Student: The target is MsrA from Actinomycetota, a peptide methionine sulfoxide reductase, which repairs oxidized methionine. Its sequence is: MSHTAYFATGCFWGAERRFWQLAGVIQTSVGYMGGNKPDPTYKEVCTGTTNHAEIVEVIYDPDQISYERLLAEFWVMHDPTSLNKQGGDIGSQYRSAIFTTSAQQMDKTLESKSIYQTELTKNGMDEIVTQISPASGITYWLAEEYHQKYLIKNPNGYDCHSSTGVAYPLLTSSTNE

The starting minibinder is: NIEDMLEKIIEEIKEDAPEMTDEQIIEMLINLNGGELRMLLIHEFGLSEEEAEEMKELLEEMQ

Predicted starting complex, target first:
Amino acid sequence: MSHTAYFATGCFWGAERRFWQLAGVIQTSVGYMGGNKPDPTYKEVCTGTTNHAEIVEVIYDPDQISYERLLAEFWVMHDPTSLNKQGGDIGSQYRSAIFTTSAQQMDKTLESKSIYQTELTKNGMDEIVTQISPASGITYWLAEEYHQKYLIKNPNGYDCHSSTGVAYPLLTSSTNE
Amino acid sequence: NIEDMLEKIIEEIKEDAPEMTDEQIIEMLINLNGGELRMLLIHEFGLSEEEAEEMKELLEEMQ
């Protein structure tokens, strides 16, 4: 049994690597989601006119890794207070976004946002601007093959490391919580 | 030459996004990170590695 999660954290090359390295993640791919143009190309998305975000699709085994663990990774790998850009990557395609595939994912996403916003506020940071939407009725468009597993194919390639530096407090509900 | 290539790239992008001005297209190219710019230039516009590097340098000078 596997579940699907969709995360946008800016440039999807580094984001894909961050997710595929987690134990319990079965497969990743990169693509485009959330915009108005069907079957978009990389060239079209780069214009910023399609409103698609660069997305990582994460296929995971919920018995090996929780959606909450994926969310913890999502929040710390980028700056979710950065509207329509991520570091030096400027444009709506680099926005922070989550597209949820179930009511359970939506509930957990909203809870994690509240948790992380509290930590950001303690550290004097701005409000989270992440787009959070159900994936229902929204098509995930697989990106061109040369984007897939980009940092395996190009080990010294561009890897965006924009982040707040603020840790996410992981829940240990199975132990001393 | 590299300026002629930039003009062709601008014209091709206008085919996909006819509402964008030349200045908006140049700004978009400048705002791409260097890796994404390189991939766009090589895979979508057929530039060589050397030509992509020359284009990146040209765009940096235009900032």

What is the site like?

Tutor: It includes the target's aromatic W13, Y42, Y94, Y146, Y150 and Y158, the stretch from K43 to T49, and a loop bearing D89. All structures and outcomes here are computed by a prediction model, so real binding may differ. Every edit is to the binder and is compared with the current lead, initially the starting design.

Student: M28, in helix 2, rests against the target's C46 and T47. What does M28F do?

Tutor: Predicted binding is much weaker, and the binder has no reliable placement. A rigid ring may not fit where flexible methionine does.

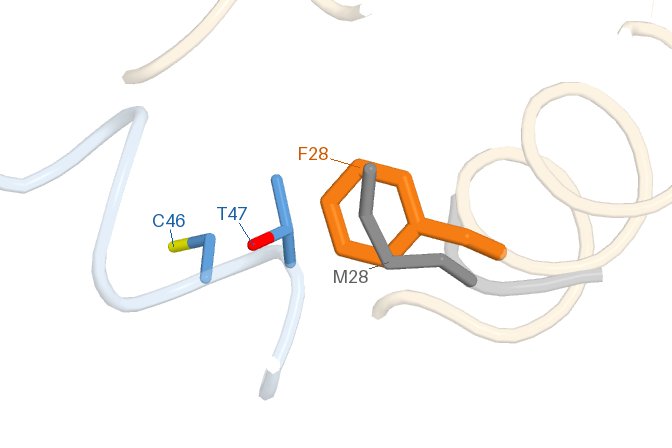
M28F beside the target's C46 and T47, with the old side chain gray, the new one orange and target residues blue. Dashes in these pictures mark polar contacts in a single prediction; only those that persist from model to model count as bonds in the text.

Student: And M28L, at the same contact?

Tutor: It is inferior by the score, with the docking again uncertain. Both replacements are hydrophobic, so methionine's slender, unbranched shape probably matters.

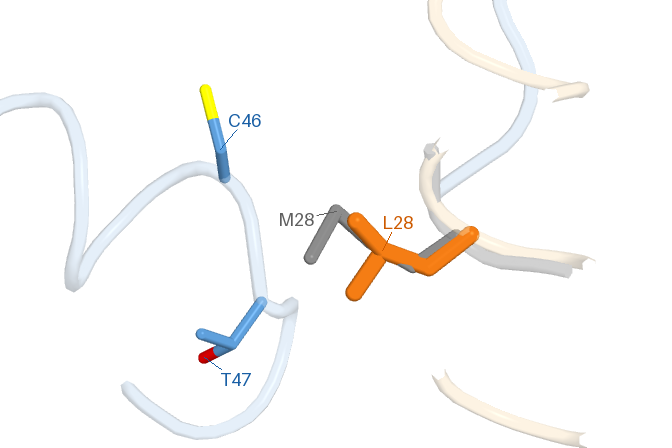
M28L with the target's C46 and T47.

Student: E12, in helix 1, only grazes the target's K43. What about E12W?

Tutor: The modelled interaction gets weaker, and no dependable arrangement emerges. That faint contact hardly explains it, though tryptophan may be too bulky here.

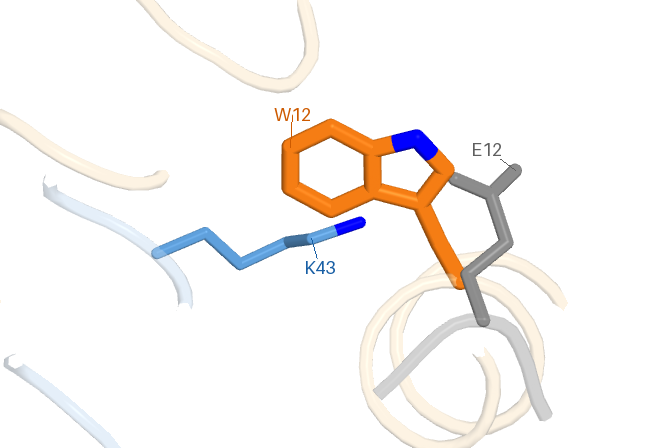
E12W near the target's K43.

Student: The binder's E54, in helix 4, has no lasting target contact. How does E54A fare?

Tutor: It is predicted to be tolerated, with no real change, and is not kept. Alanine also stays clear of the target. Elsewhere, the binder's E44 gains contact with the target's Y42, and M20 loses the target's T49.

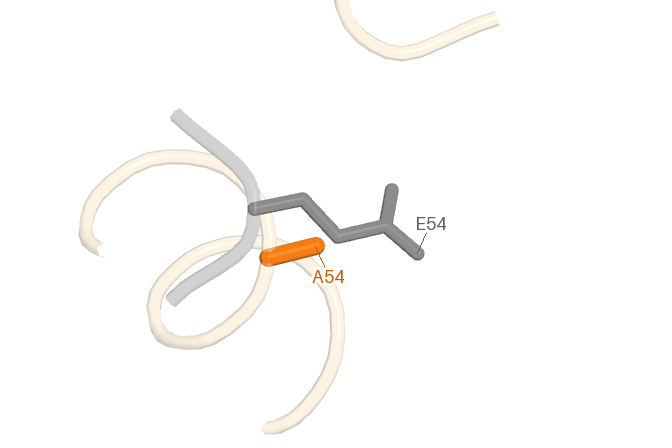
E54A, with no target residue close enough to draw.

Student: The loop residue L32 lies against the target's C46. What happens with L32N?

Tutor: The edit is predicted to be damaging, leaving the binder's position in doubt. A polar amide is probably a poor substitute for leucine's nonpolar surface.

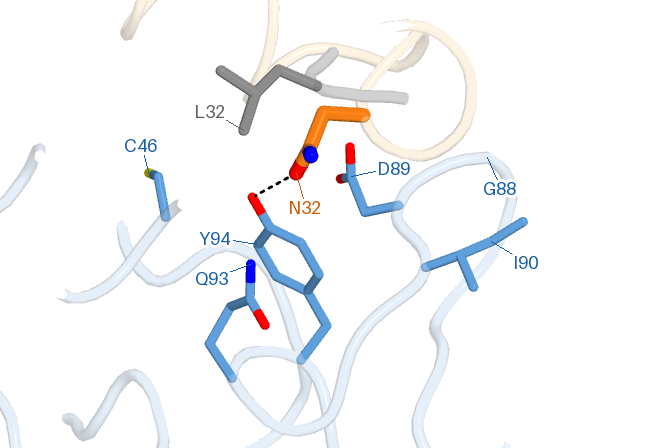
L32N with the target's C46, G88, D89, I90, Q93 and Y94.

Student: L40, in helix 3, packs against the target's Y42 and K43. What about L40K?

Tutor: Predicted binding falls sharply, with no trustworthy docking. Lysine likely spoils a hydrophobic contact while bringing positive charge near K43.

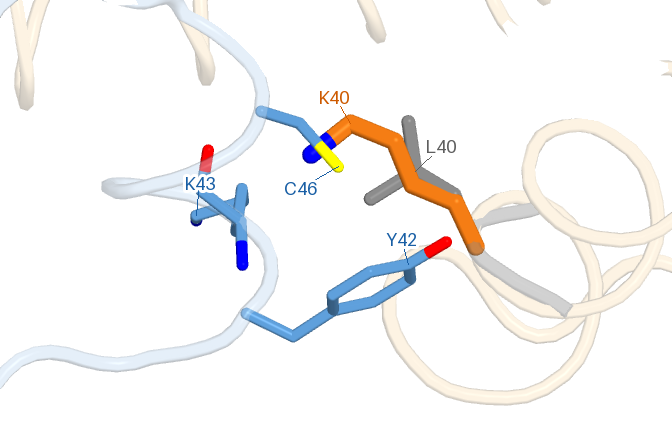
L40K laid onto the earlier design's pose, with the target's Y42, K43 and C46.

Student: M20, in a loop, touches the target's T47 and T49. How does M20I compare?

Tutor: It is inferior by the score, and its placement is unresolved. Isoleucine branches right beside the backbone, which may be awkward in this loop.

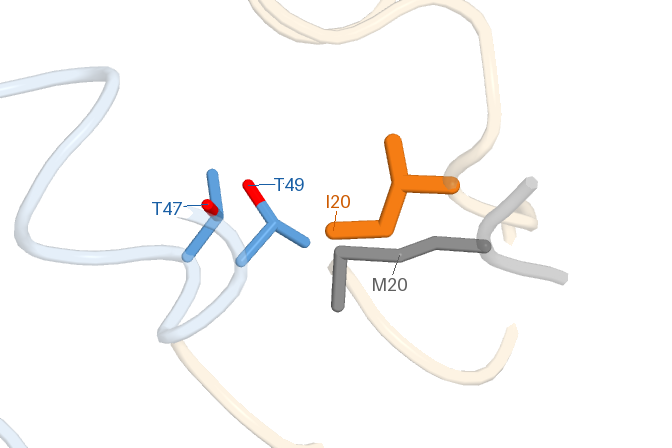
M20I with the target's T47 and T49.

Student: Next door, E19 just brushes the target's T49. What does E19K do?

Tutor: Predicted binding is about the same, so the current lead stands. Lysine makes no steady target contact, which suggests that charge matters little here.

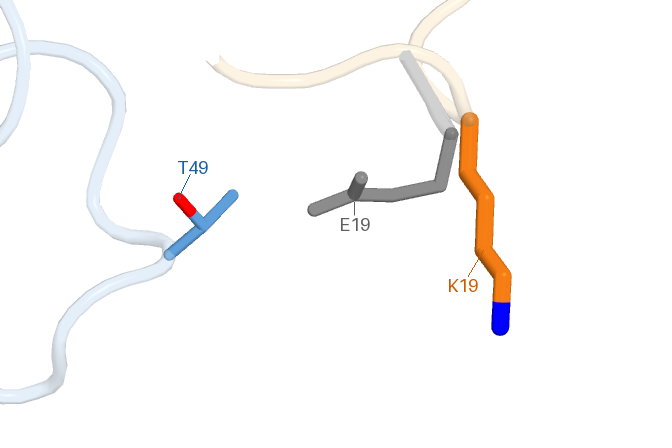
E19K near the target's T49.

Student: Back at L32, against the target's C46, what about L32F?

Tutor: The modelled interaction weakens, and the model cannot place the binder with confidence. Phenylalanine is nonpolar too, so size or shape seems to count as well.

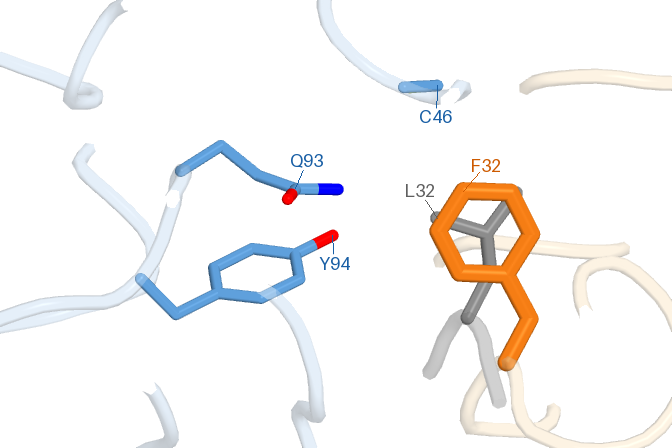
L32F with the target's C46, Q93 and Y94.

Student: And M20L, where methionine meets the target's T47 and T49?

Tutor: This variant is superior by the score and becomes the current lead. L20 keeps only T49, but the binder's A17 and E19 now pack on that threonine too, while L32 slips away from the target's C46. Leucine branches farther from the backbone than isoleucine and may let the loop settle around T49.

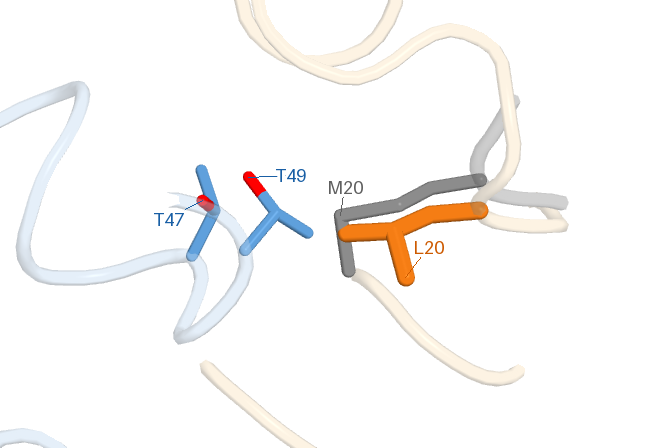
M20L with the target's T47 and T49.

Student: E36, in helix 3, touches the target's C11, W13 and Y94, hydrogen-bonds to Y94, and sits near the target's E54. What does E36Q do?

Tutor: Predicted binding is much stronger, and the current lead is now M20L+E36Q. Q36 packs against the target's W13 and Y158 and hydrogen-bonds to its D89, while the binder's N33 gives up its own bond to D89. The likely reason is that glutamine removes a negative charge from an acidic neighborhood, and its amide can donate a hydrogen bond to aspartate, which charged glutamate cannot.

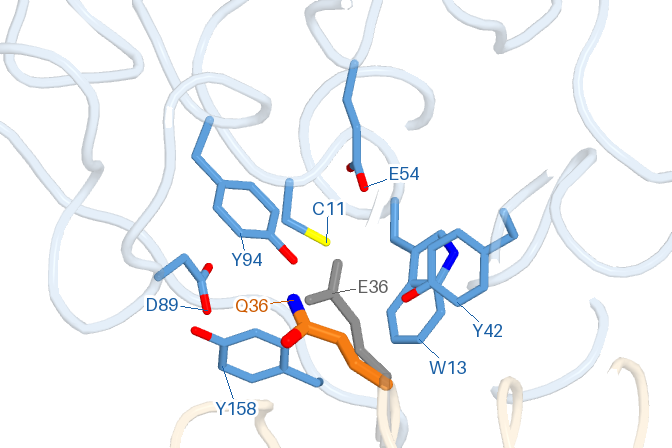
E36Q with the target's C11, W13, Y42, E54, D89, Y94 and Y158.

Student: F45, in helix 3, leans on the target's K43. How about F45Y?

Tutor: It is predicted to be damaging. Tyrosine still touches K43, so the contacts don't explain the loss; the added hydroxyl may be poorly accommodated.

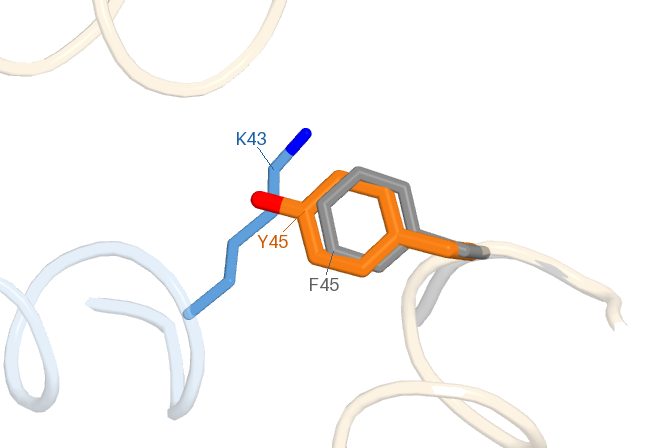
F45Y with the target's K43.

Student: E7, in helix 1, makes no consistent target contact. What comes of E7Q?

Tutor: The score is essentially unchanged, and the edit is not carried forward. Glutamine stays off the target too, so removing an acid seems to help only in the right surroundings.

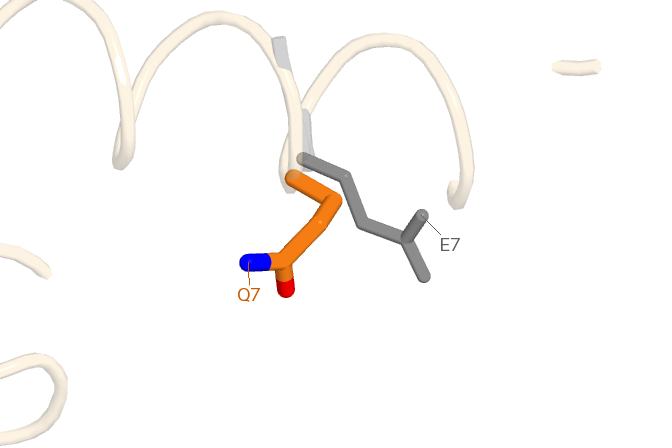
E7Q, with no target residue near enough to show.

Student: In the current lead, L32 only skims the target's C46 and Y94. What about L32I?

Tutor: The modelled interaction gets far weaker. I32 packs on Y94, and the binder gains contacts from M28 to the target's T47 and from N31 to its I90, including a backbone hydrogen bond. However, Q36 loses the target's D89 and Y158, and E19 loses T49. Branching near the backbone may shift the binder, trading valuable contacts for lesser ones.

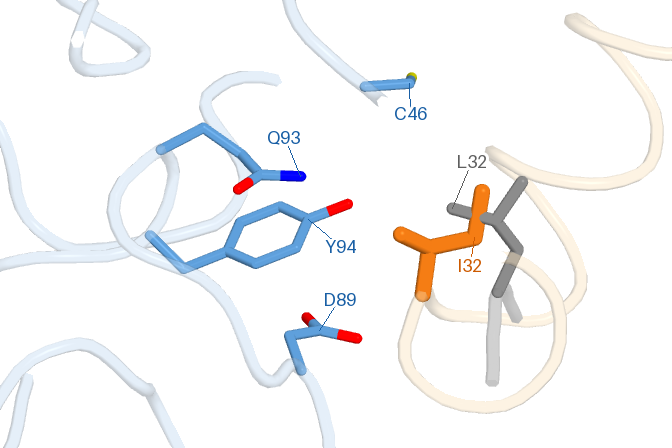
L32I with the target's C46, D89, Q93 and Y94.

Student: What does F45I do, where the ring rests on the target's K43?

Tutor: It is predicted to be tolerated, without displacing the current lead. I45 still packs on K43. The binder gains hydrogen bonds from E12 to the target's K43, involving backbone, and from Q36 to Y94, plus an M28 contact with T47, while L40 loses Y42. With both isoleucine and phenylalanine faring better than tyrosine, a nonpolar side chain seems more important than a ring.

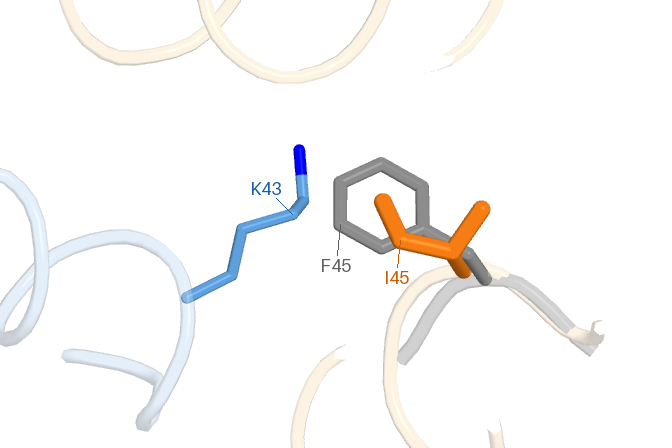
F45I with the target's K43.

Student: The binder's E44, in helix 3, packs on the target's Y42 and K43, hydrogen-bonds to Y146, and lies near the like-charged E144. What about E44R?

Tutor: Predicted binding is far weaker, with no credible placement. Arginine might pair with E144, but it probably disrupts the Y146 bond and repels K43.

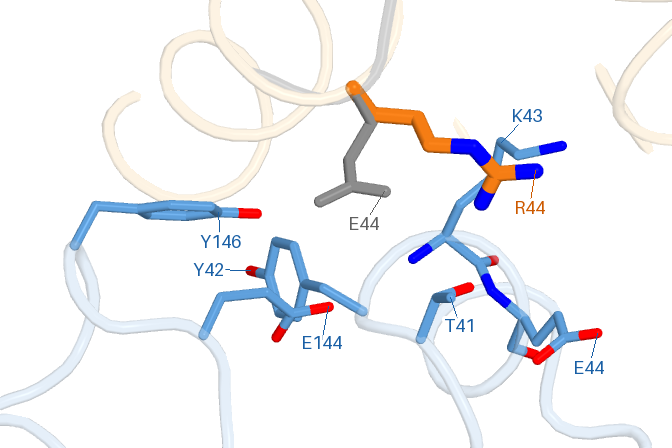
E44R laid onto the earlier design's pose, with the target's T41, Y42, K43, E44, E144 and Y146.

Student: G35, in helix 3, makes glancing contact with the target's W13 and Y150. How does G35R do?

Tutor: It is greatly inferior by the score, and the docking becomes uncertain. Having no side chain probably lets the helix approach those rings, leaving no room for arginine.

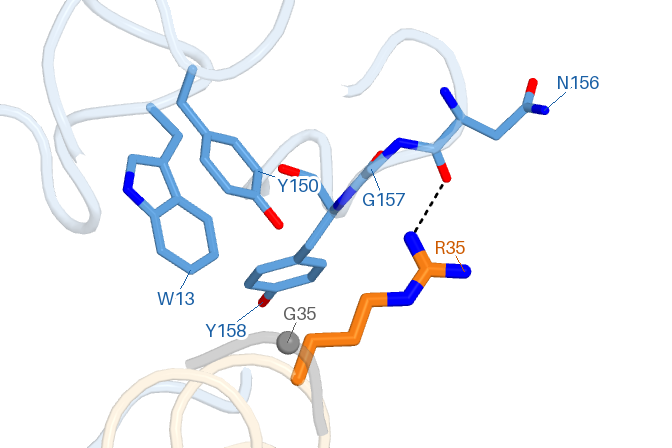
G35R with the target's W13, Y150, N156, G157 and Y158.

Student: I13, in helix 1, lightly touches the target's T47. What about I13D?

Tutor: It is predicted to be severely damaging. D13 only grazes the target's K43 and T47, and the binder's E44 gains a hydrogen bond to the K43 backbone. These contacts don't account for the drop; isoleucine may support the binder's own core, where a charge would be costly.

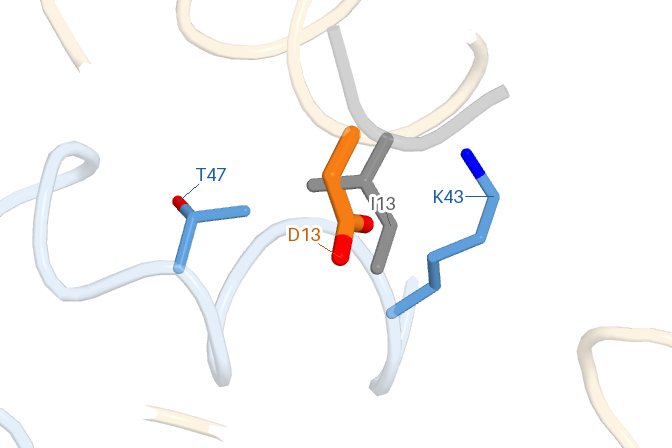
I13D with the target's K43 and T47.

Student: Q36 packs on the target's W13 and Y158 and hydrogen-bonds to D89. What does Q36T do?

Tutor: The modelled interaction becomes much weaker, and the binder lacks a convincing position. Threonine is neutral but probably too short to reach these partners, so this position seems to need length as well as the absence of negative charge.

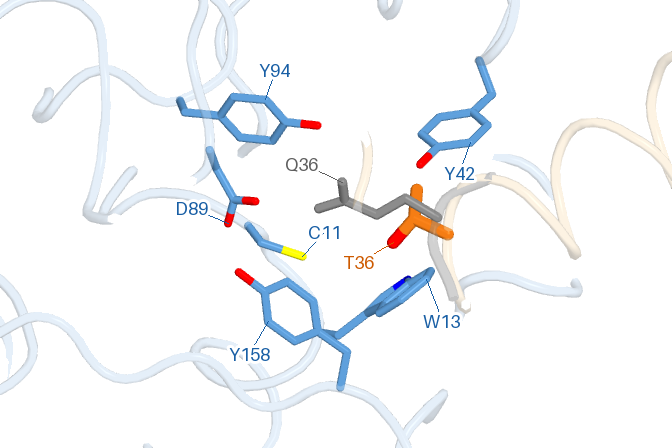
Q36T laid onto the earlier design's pose, with the target's C11, W13, Y42, D89, Y94 and Y158.

Student: Which design is best overall?

Tutor: M20L+E36Q, which has a confidently modelled interface and far stronger predicted binding than the start. Its sequence is: NIEDMLEKIIEEIKEDAPELTDEQIIEMLINLNGGQLRMLLIHEFGLSEEEAEEMKELLEEMQ

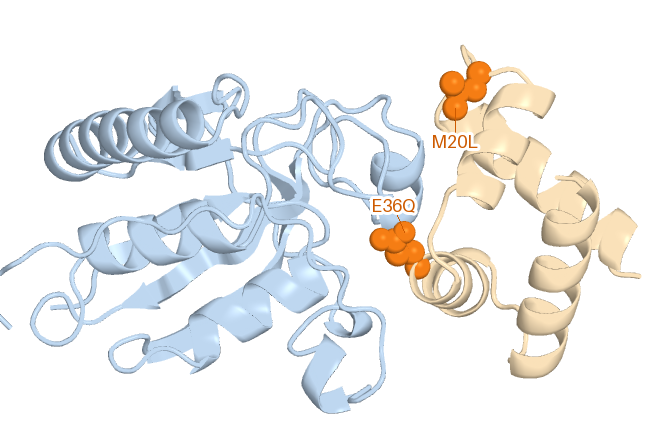
The whole final complex, target pale blue and binder pale orange, with side chains that differ from the start as orange spheres.

Student: So what does this target want from a binder?

Tutor: The predictions favor an interface built on helix 3. Position 36 does best with glutamine, a long, neutral hydrogen-bond donor reaching the target's D89. They also favor glycine at 35, leucine at 40 against the target's Y42 and K43, glutamate at 44 bonding to Y146, and phenylalanine or isoleucine at 45. The binder's M39 and H43 cover target aromatics, and its D16 forms a salt bridge with K43, though these three are untested.

Along the target's C46 to T49 stretch, shape appears decisive: the predictions prefer leucine at binder position 20 and methionine at 28, along with leucine at 32 and isoleucine at 13. Positions 7, 19 and 54 accept the edits tried. The predictions argue against an acid at 13 or 36, a short side chain at 36, positive charge at 40 or 44, bulk at 12 or 35, rings at 28 or 32, tyrosine at 45, and branching beside the backbone at 20 or 32.